# Side-chain substitutions in a two-helix minibinder for a thioredoxin domain-containing protein

## The two chains and the site

The target was a thioredoxin domain-containing protein, possibly one domain of a longer chain.

Target sequence: MTQTRRQFLKTTALATAAFCLAGSSLALAQTVDQDELVKPGPLGDKILGDENAPVTIVEYASMTCGHCANFHKRTYPELKADYIDTGKVRFIFREFPLDPVAAGAFMLARCAPADKYFEIVDIMFEQQRTWAFTDNPYQSMLDFSKQIGFTKESFEECLGNQGLLDAIDAVKNRGASEFGVNSTPTFFINGEKHSGALSIEEMGKLIDANL

Starting binder sequence: EKMTFKELRKILIEELFKAAAKAFKKFDPYNDPDDPDDPFYQYSDDFLEAFKELLRAYKELEKLEQ

The predicted pose of the binder on its target:
Amino acid sequence: MTQTRRQFLKTTALATAAFCLAGSSLALAQTVDQDELVKPGPLGDKILGDENAPVTIVEYASMTCGHCANFHKRTYPELKADYIDTGKVRFIFREFPLDPVAAGAFMLARCAPADKYFEIVDIMFEQQRTWAFTDNPYQSMLDFSKQIGFTKESFEECLGNQGLLDAIDAVKNRGASEFGVNSTPTFFINGEKHSGALSIEEMGKLIDANL
Amino acid sequence: EKMTFKELRKILIEELFKAAAKAFKKFDPYNDPDDPDDPFYQYSDDFLEAFKELLRAYKELEKLEQ
């Protein structure tokens, strides 16, 4: 695989003149296929905003990632109020657990009623330090989960759900293998990849360029 | 009864989460999202695979319990 990428670069010397004439196709090669990107995984996508919005943003995030929590604290509220809720942006949130605690958090969010998913994700990021960064995350997640409607029994059954974990892992693996996601948060804005916790200024500039 | 395997599953998940959290605290929680050489990503993938194998093994033990 690494050798294939090196060989591709070495053989493009003769095709460089053709690439100069097809510069727009090289720019499209840096952009993932939007139609493939928006196809849902086995659990379906978690989506906000108008289905027909001119801009689609896909976020790959991990629930234990501090940069993801910072984005959801500092940028996401204005993104939602000024772009998602106004019909400019369709927002798709995708699970990219970097560790089993994050996978467990996503499992809890999926086990809860579907219409509570984004509310739960917001609370999980807001209170991240209280459940993720403790000496016993299992117990702190259990305690946290009671606030969002879990019992000890439903928590244990949710975290023991092999099919759910496999499905969340499939979302992650598709992001990595098909779209080149290797870090969180990663955003695709109309298929263009942007890594890192974008500020509202950076995000707004990218959205406005696509309106 | 089935409580024995279910209770073992709970204990193993709890210990896995503790091990992952200990590894996570060892690495900066604000990891550079673009640095795949950060050791946290390697440990994270290993722990996630362990979680999947744990739940798969429990499912197989449940089938054999009869």

Proteins with this fold commonly carry a redox-active CXXC motif, seen here as the target's C65-G66-H67-C68. The binder, a minibinder, was built as a helix, a loop and a second helix, and it covered the surface beside that motif.

Three kinds of contact made up the starting interface. At its center, binder residues F17 and F51 packed into a largely hydrophobic patch that included the target's P100, V101, M107, Y138, M141, L159 and L165. L55 lay nearby, against the target's G160, Q162 and L165. Around this patch ran charged pairs: K6 and R9 with the target's E157, K25 with D135, D45 with K172, K52 with D169, and R56 with D166. The binder's loop reached the target's G66, H67 and S183 through Y30, P33 and D34.

Structures and binding effects alike were computed, not measured; the effects are plausible, but they remain predictions.

In each round, one or more substitutions were made on the template, the best design up to that point. A variant replaced the template only if it was predicted to bind better.

## The central patch and the loop beside it

Round 1 tested L55->F on the starting design. L55, on helix 2, packed on the target's G160, Q162 and L165. Binding to the target under L55->F was predicted to be severely impaired, and the template was kept. F55 still lay against the same three residues, but elsewhere the binder's R9 lost its salt bridge with the target's E157, and E14 lost its hydrogen bond to N136. Phenylalanine is bulkier than leucine, so the likely problem was a poor fit that disturbed the neighboring contacts.

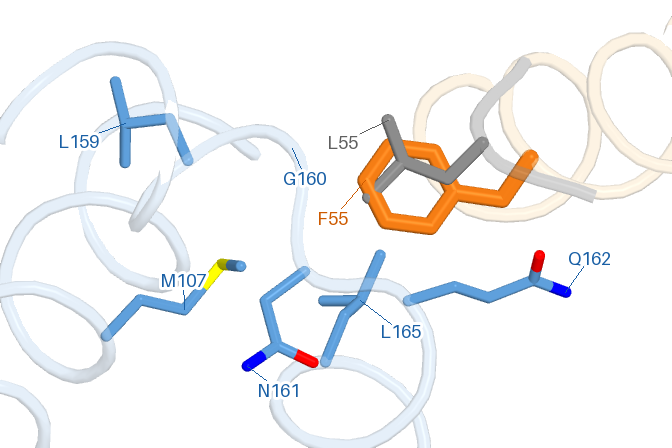
L55->F, with the old side chain in gray, the new one in orange and target residues including G160, Q162 and L165 in blue. Dashes in these pictures mark polar contacts in a single prediction; some don't hold up in repeat predictions, and the text doesn't count them.

Round 2 combined F17->N, P29->G and F51->V. F17, on helix 1, packed on the target's P100, V101, P137, Y138, M141 and L159. F51, on helix 2, packed on P100, A103, M107 and L165, while P29 in the loop made only slight contact with G66 and F133. Together, the three substitutions were predicted to make binding much weaker, and the template stayed. The model could not place this variant reliably, so its new contacts cannot be read. Two aromatic rings had been removed from a hydrophobic patch, which probably hurt, but the round could not divide the loss among the three changes.

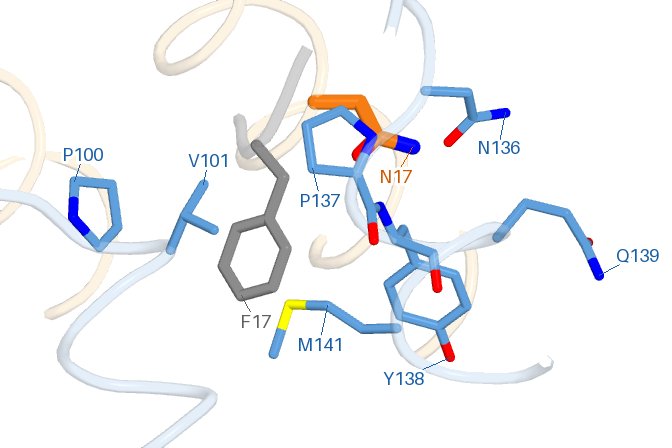
F17->N laid onto the earlier design's pose, near the target's P100, V101, P137, Y138 and M141.

Round 3 tested Y30->E in the loop. The Y30 side chain packed on the target's G66, and its backbone hydrogen-bonded to H67. With Y30->E made, the binder was expected to bind the target about equally well, so the template did not change. E30 only grazed H67. Elsewhere, the R9 side chain gained a hydrogen bond to the backbone of the target's E156, while S44 lost its packing on D99. The contacts do not settle why losing the tyrosine cost so little.

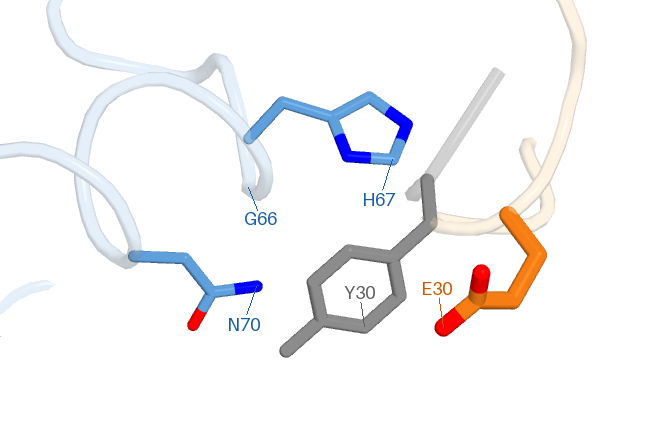
Y30->E beside the target's G66, H67 and N70.

Round 4 returned to F17, this time with F17->A alone. The old residue was the same phenylalanine, set among the target's P100, V101, P137, Y138, M141 and L159. By the model's reckoning, the F17->A variant was a far weaker binder than the template, which was retained. Again no reliable placement was obtained. Alanine is hydrophobic but small, so it probably left much of the space once filled by the ring empty. Here the predicted loss belonged to position 17 alone.

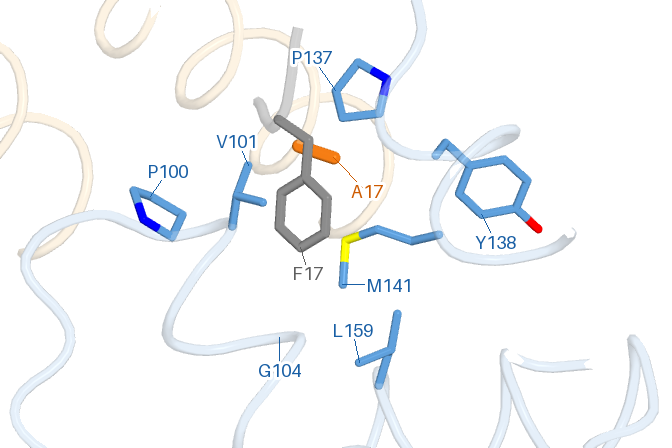
F17->A near the target's P100, V101, Y138, M141 and L159.

## Helix 2 against P100 and the outer helix faces

Round 5 tested F51->Y. F51 packed on the target's P100, A103, M107 and L165. Binding to the target under F51->Y was predicted to be improved, and the variant became the template. Y51 still packed on P100, M107 and L165, and its side chain gained a hydrogen bond to the backbone of L159. The contact with A103 was lost, as were F17's packing on P137 and S44's on D99. Tyrosine keeps the aromatic ring and adds a polar group, so the new hydrogen bond probably outweighed these losses.

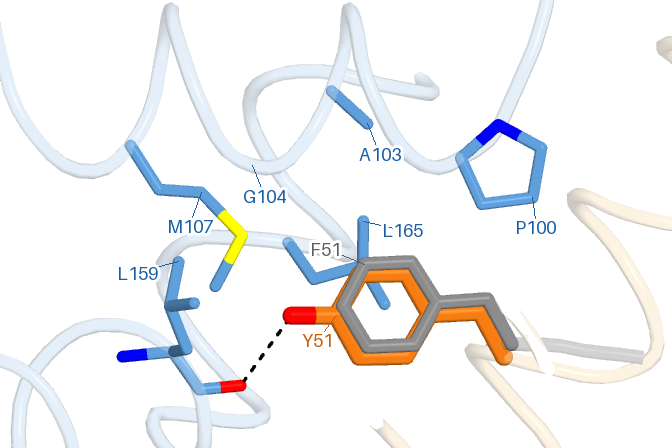
F51->Y among the target's P100, A103, M107, L159 and L165.

Round 6 combined K10->A, P36->S and F47->L. K10, on helix 1, packed on the target's Y138 and E156. P36, in the loop, had no steady contact with the target, and F47, on helix 2, packed on P100. Together, the three substitutions were predicted to make binding stronger, and all were carried forward in the new template. A10 kept its contact with E156, L47 still packed on P100, and the S36 side chain formed a hydrogen bond to the backbone of N182. F17 packed on P137 again, though S44 lost its contacts with L98. The new bond from S36 may have helped, but the three changes were never separated.

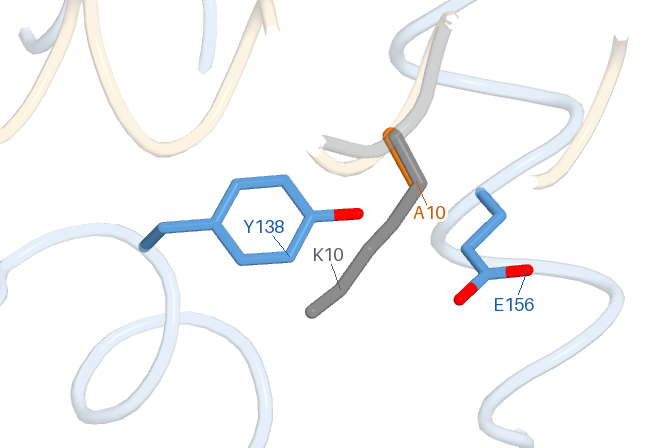
K10->A beside the target's Y138 and E156.

Round 7 tested K59->A, near the end of helix 2. K59 only brushed the target's Q162. With K59->A made, the binder was expected to bind the target equally well, and the template stayed in place. A59 packed on Q162, and the neighboring R56 gained packing on Q162 and a salt bridge with D166. The lysine had made little contact, so there was probably little to lose.

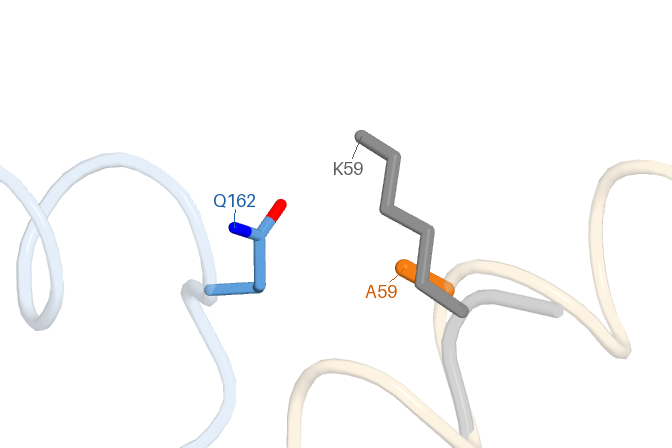
K59->A beside the target's Q162.

## Aromatic anchors and the edge at D99

Round 8 combined F17->I, F24->R and S44->Y. F17 held its central place against the target's P100, V101, P137, Y138, M141 and L159. F24, also on helix 1, packed on T64, D99, V101 and F133, and S44, on helix 2, packed on D99. By the model's reckoning, the triple variant was a far weaker binder than the template, which was kept. The variant had no reliable placement. Isoleucine is hydrophobic but lacks the aromatic ring, and arginine brought charge to a partly hydrophobic spot; either could have contributed, as could S44->Y.

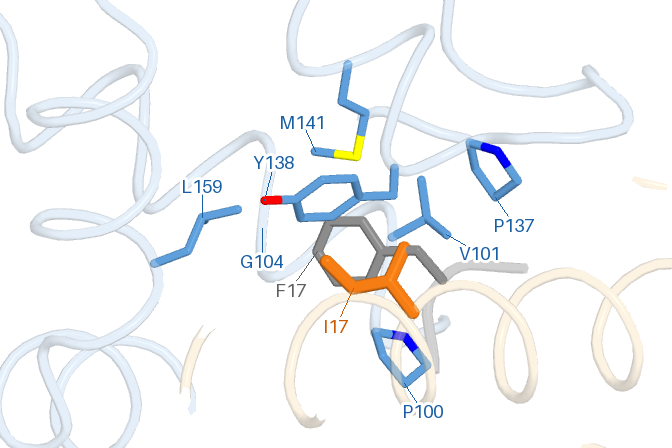
F17->I near the target's P100, V101, Y138, M141 and L159.

Round 9 tested R56->K on helix 2. In this template, R56 made only slight contact with the target's Q162. Binding to the target under R56->K was predicted to be preserved, and the template did not change. K56 touched Q162 just as lightly. Both side chains are long and positively charged, which probably explains the small effect.

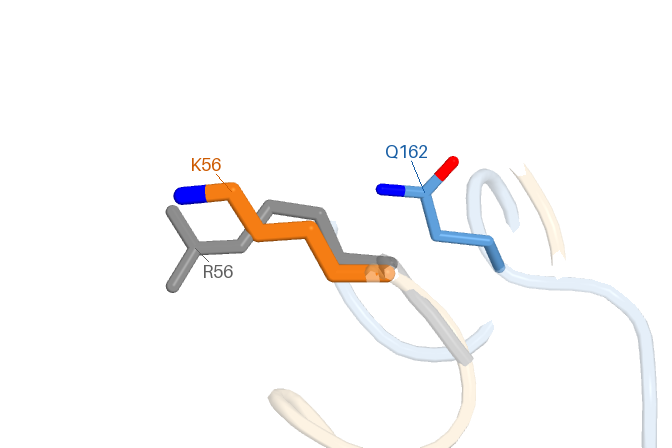
R56->K beside the target's Q162.

Round 10 tested S44->L on helix 2, where S44 packed on the target's D99. S44->L was predicted to make binding stronger, and it joined the template. L44 also packed on D99, while R56 regained its packing on Q162 and its salt bridge with D166. Leucine is larger and more hydrophobic than serine, so it probably covered more of the surface at this edge.

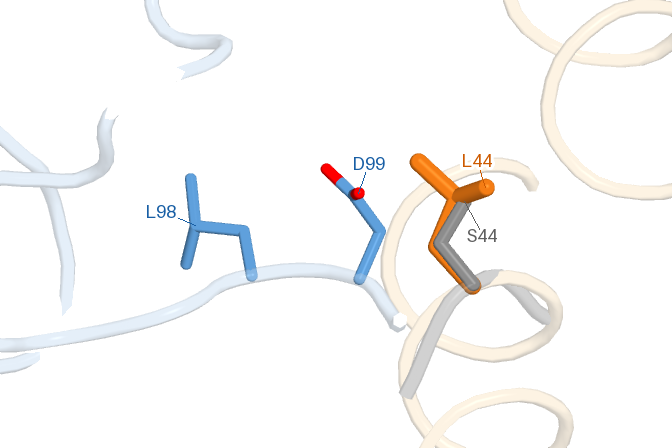
S44->L beside the target's L98 and D99.

Round 11 tested K18->R on helix 1, where K18 packed on the target's N136. With K18->R made, the binder was expected to bind the target equally well, and the template was unchanged. R18 packed on N136 as the lysine had, and D34 gained packing on S183. The positive charge and the contact were both kept, which fits the flat result.

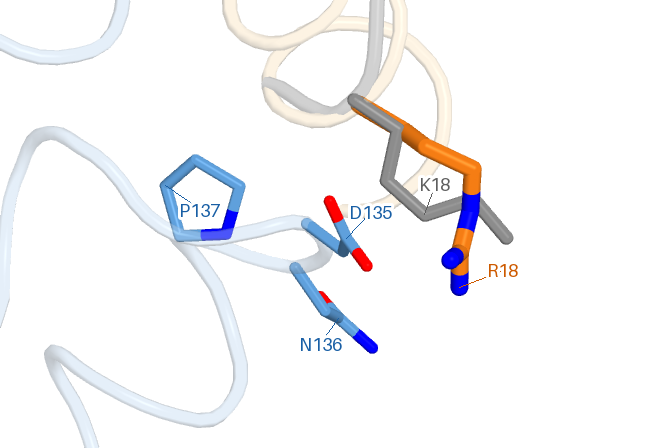
K18->R near the target's D135, N136 and P137.

## The Q162 corner, the loop and the P97-P100 strip

Round 12 combined D35->S, L55->A and R56->K. D35, in the loop, had no steady target contact. L55 packed on the target's G160, Q162 and L165, and R56 packed on Q162 and formed a salt bridge with D166. By the model's reckoning, the triple variant was a weaker binder than the template, which was retained. S35 gained a side-chain hydrogen bond to the backbone of N182, but A55 kept only Q162, and K56 merely brushed that residue. R56->K alone had been neutral on an earlier template, so the smaller side chain at position 55 was the likelier cause, though this round did not isolate it.

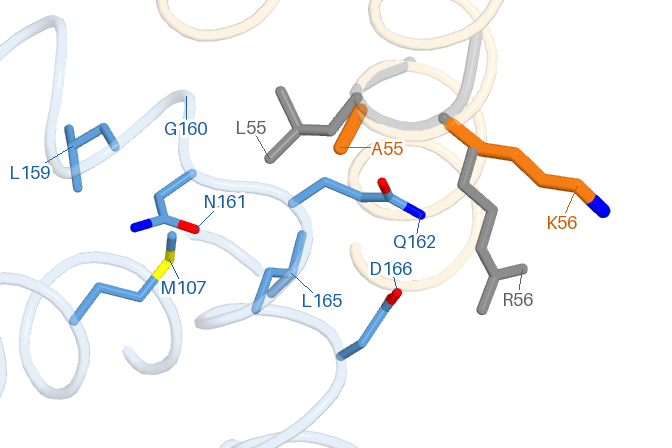
L55->A and R56->K near the target's G160, Q162, L165 and D166.

Round 13 combined D34->E, L44->A and L48->E. The D34 side chain hydrogen-bonded to the backbone of the target's T184, L44 packed on D99, and L48 packed on P97, D99 and P100. Binding to the target under these three substitutions was predicted to be severely impaired, and the template stayed. No reliable placement was found. L48->E put a negative charge near the target's D99, so repulsion was one likely factor, but the other two changes could also have mattered.

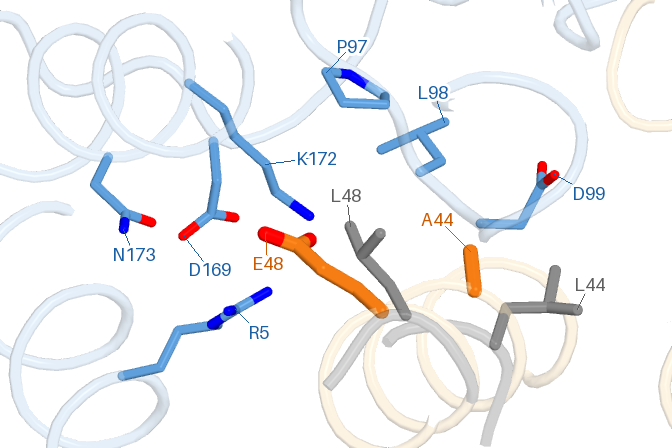
L48->E and L44->A laid onto the earlier design's pose, near the target's P97, L98, D99 and K172.

Round 14 combined P33->F, D34->G and L55->A. P33 only grazed the target's H67, D34 hydrogen-bonded through its side chain to the backbone of T184, and L55 packed on G160, Q162 and L165. Together, the substitutions were predicted to make binding weaker, and the template was kept. F33 only grazed L98, G34 lost the bond to T184, and A55 again kept only Q162. Glycine has no side chain with which to replace the lost bond, and alanine covers less surface than leucine; the round could not say which mattered more.

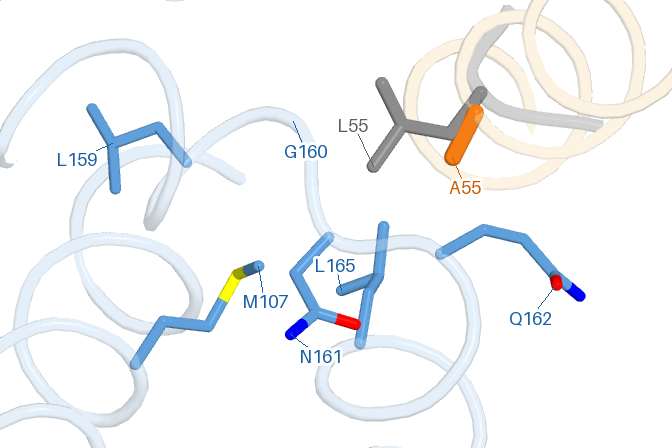
L55->A near the target's M107, G160, Q162 and L165.

## The charged rim and the loop near H67

Round 15 combined K6->R, E14->Q and L48->I. K6 formed a salt bridge with the target's E157. E14 hydrogen-bonded to N136 and packed on N136 and Y138, while L48 packed on P97, D99 and P100. With all three made, the binder was expected to bind the target about equally well, and the template did not change. The binder's R6 paired with E156 instead, Q14 kept its packing but not its hydrogen bond, and I48 held all of L48's contacts. The positive charge at position 6 and the hydrophobic side chain at 48 were both preserved, which probably limited the effect.

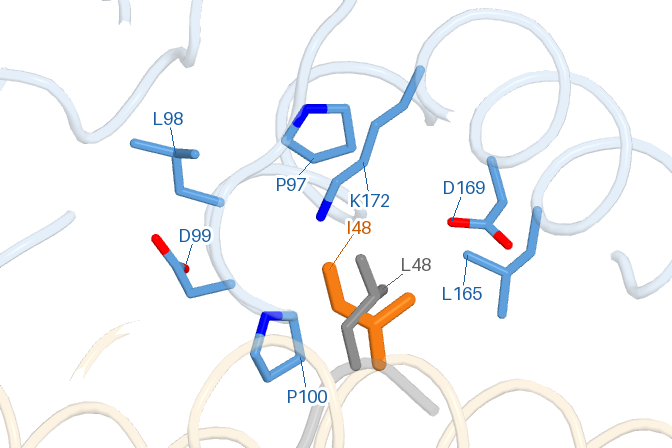
L48->I near the target's P97, L98, D99 and P100.

Round 16 tested R9->K on helix 1. R9 formed a salt bridge with the target's E157 and packed on G160. By the model's reckoning, the R9->K variant was about as good a binder as the template, which was kept. K9 still packed on G160, and its side chain hydrogen-bonded to the backbone of G160 in place of the salt bridge. Lysine kept the positive charge near the acidic E156 and E157, a likely reason for the even result.

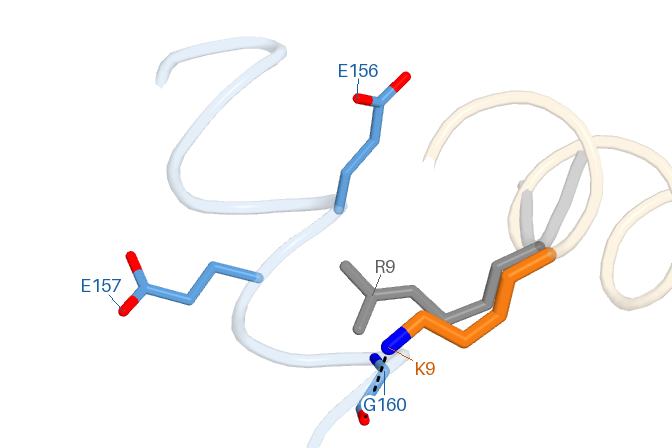
R9->K near the target's E156, E157 and G160.

Round 17 tested K59->A again, now on the template carrying L44. K59 still only brushed the target's Q162. Binding to the target under K59->A was again predicted to be preserved, and the template stayed. A59 packed on Q162, and the R9 side chain gained a hydrogen bond to the backbone of G160. As before, the lysine had probably offered too little contact to be missed.

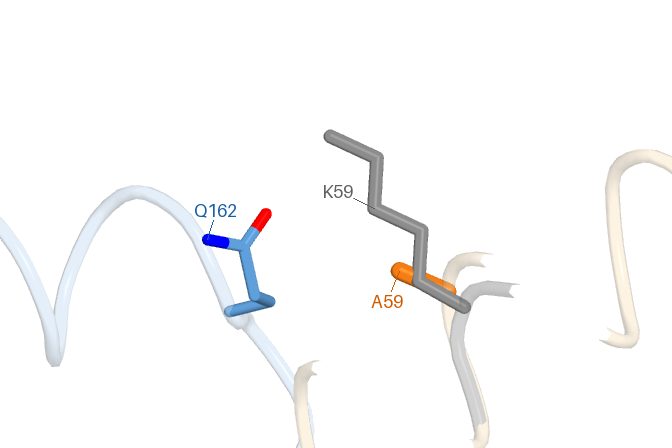
K59->A on the later template, beside the target's Q162.

Round 18 tested D32->N in the loop, where the backbone of D32 hydrogen-bonded to the target's H67. D32->N was predicted to make binding no different, and the template was kept. N32 had no steady target contact, while Y30 gained packing on N70 and lost it on F133. These contacts do not explain why losing the bond to H67 had no clear cost.

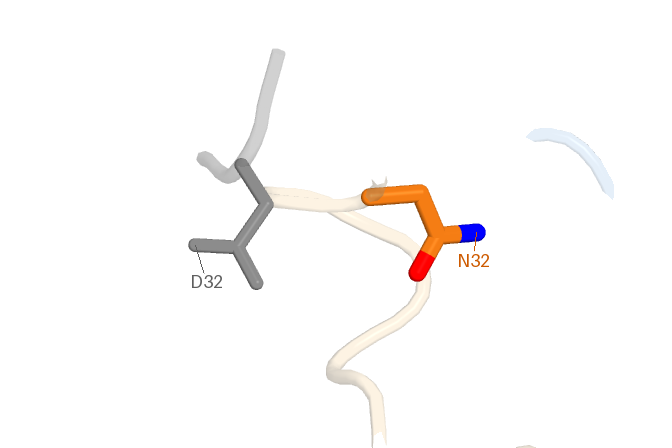
D32->N, with the old binder laid onto the new pose and no target residue close enough to be drawn.

## The best design

The best design was the template from round 10, carrying K10->A, P36->S, S44->L, F47->L and F51->Y. It was predicted to bind far better than the starting design.

Best binder sequence: EKMTFKELRAILIEELFKAAAKAFKKFDPYNDPDDSDDPFYQYLDDLLEAYKELLRAYKELEKLEQ

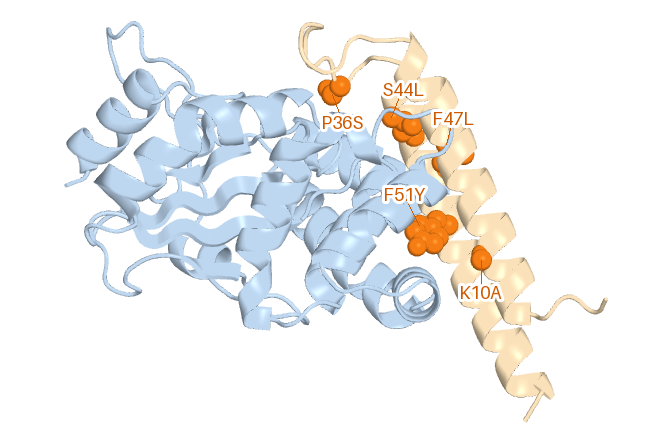
The whole complex, with the target in pale blue, the binder in pale orange and the side chains that differ from the start as orange spheres.

## What this target wants from a binder

The predictions favored a large aromatic side chain at binder position 17, facing the target's P100, V101, Y138, M141 and L159. Alanine alone was predicted to be very costly there, and asparagine and isoleucine appeared only in combinations that also fared badly. Position 51 favored tyrosine, which joined ring packing on P100, M107 and L165 to a hydrogen bond with the backbone of L159. Position 55 favored leucine: phenylalanine alone was predicted to be much worse, and alanine occurred in two weaker combinations, which suggests, without proving, that it was too small.

Along the strip from P97 to P100, the predictions favored hydrophobic side chains. Leucine at 44 was better than serine, and leucine or isoleucine at 48 appeared acceptable. Glutamate at 48, near the target's D99, is best avoided, although it was tested only with other changes. F24, packed among T64, D99, V101 and F133, is prudently kept, since arginine there was part of a much weaker combination.

On the rim, positive side chains suited the target's acidic E156 and E157: lysine and arginine appeared interchangeable at position 9, and probably at 6. The same swap was neutral at 18 and, on an earlier template, at 56. Position 59 tolerated alanine, and the loop tolerated Y30->E and D32->N, so those positions seem freer to vary. The benefit of K10->A, P36->S and F47->L was predicted only for the three together, and the part played by D34 remained unresolved. Overall, the predictions favored filling the central patch with well-sized hydrophobic and aromatic side chains, keeping positive charge beside E156 and E157, and avoiding undersized, oversized or ill-placed charged residues at the core.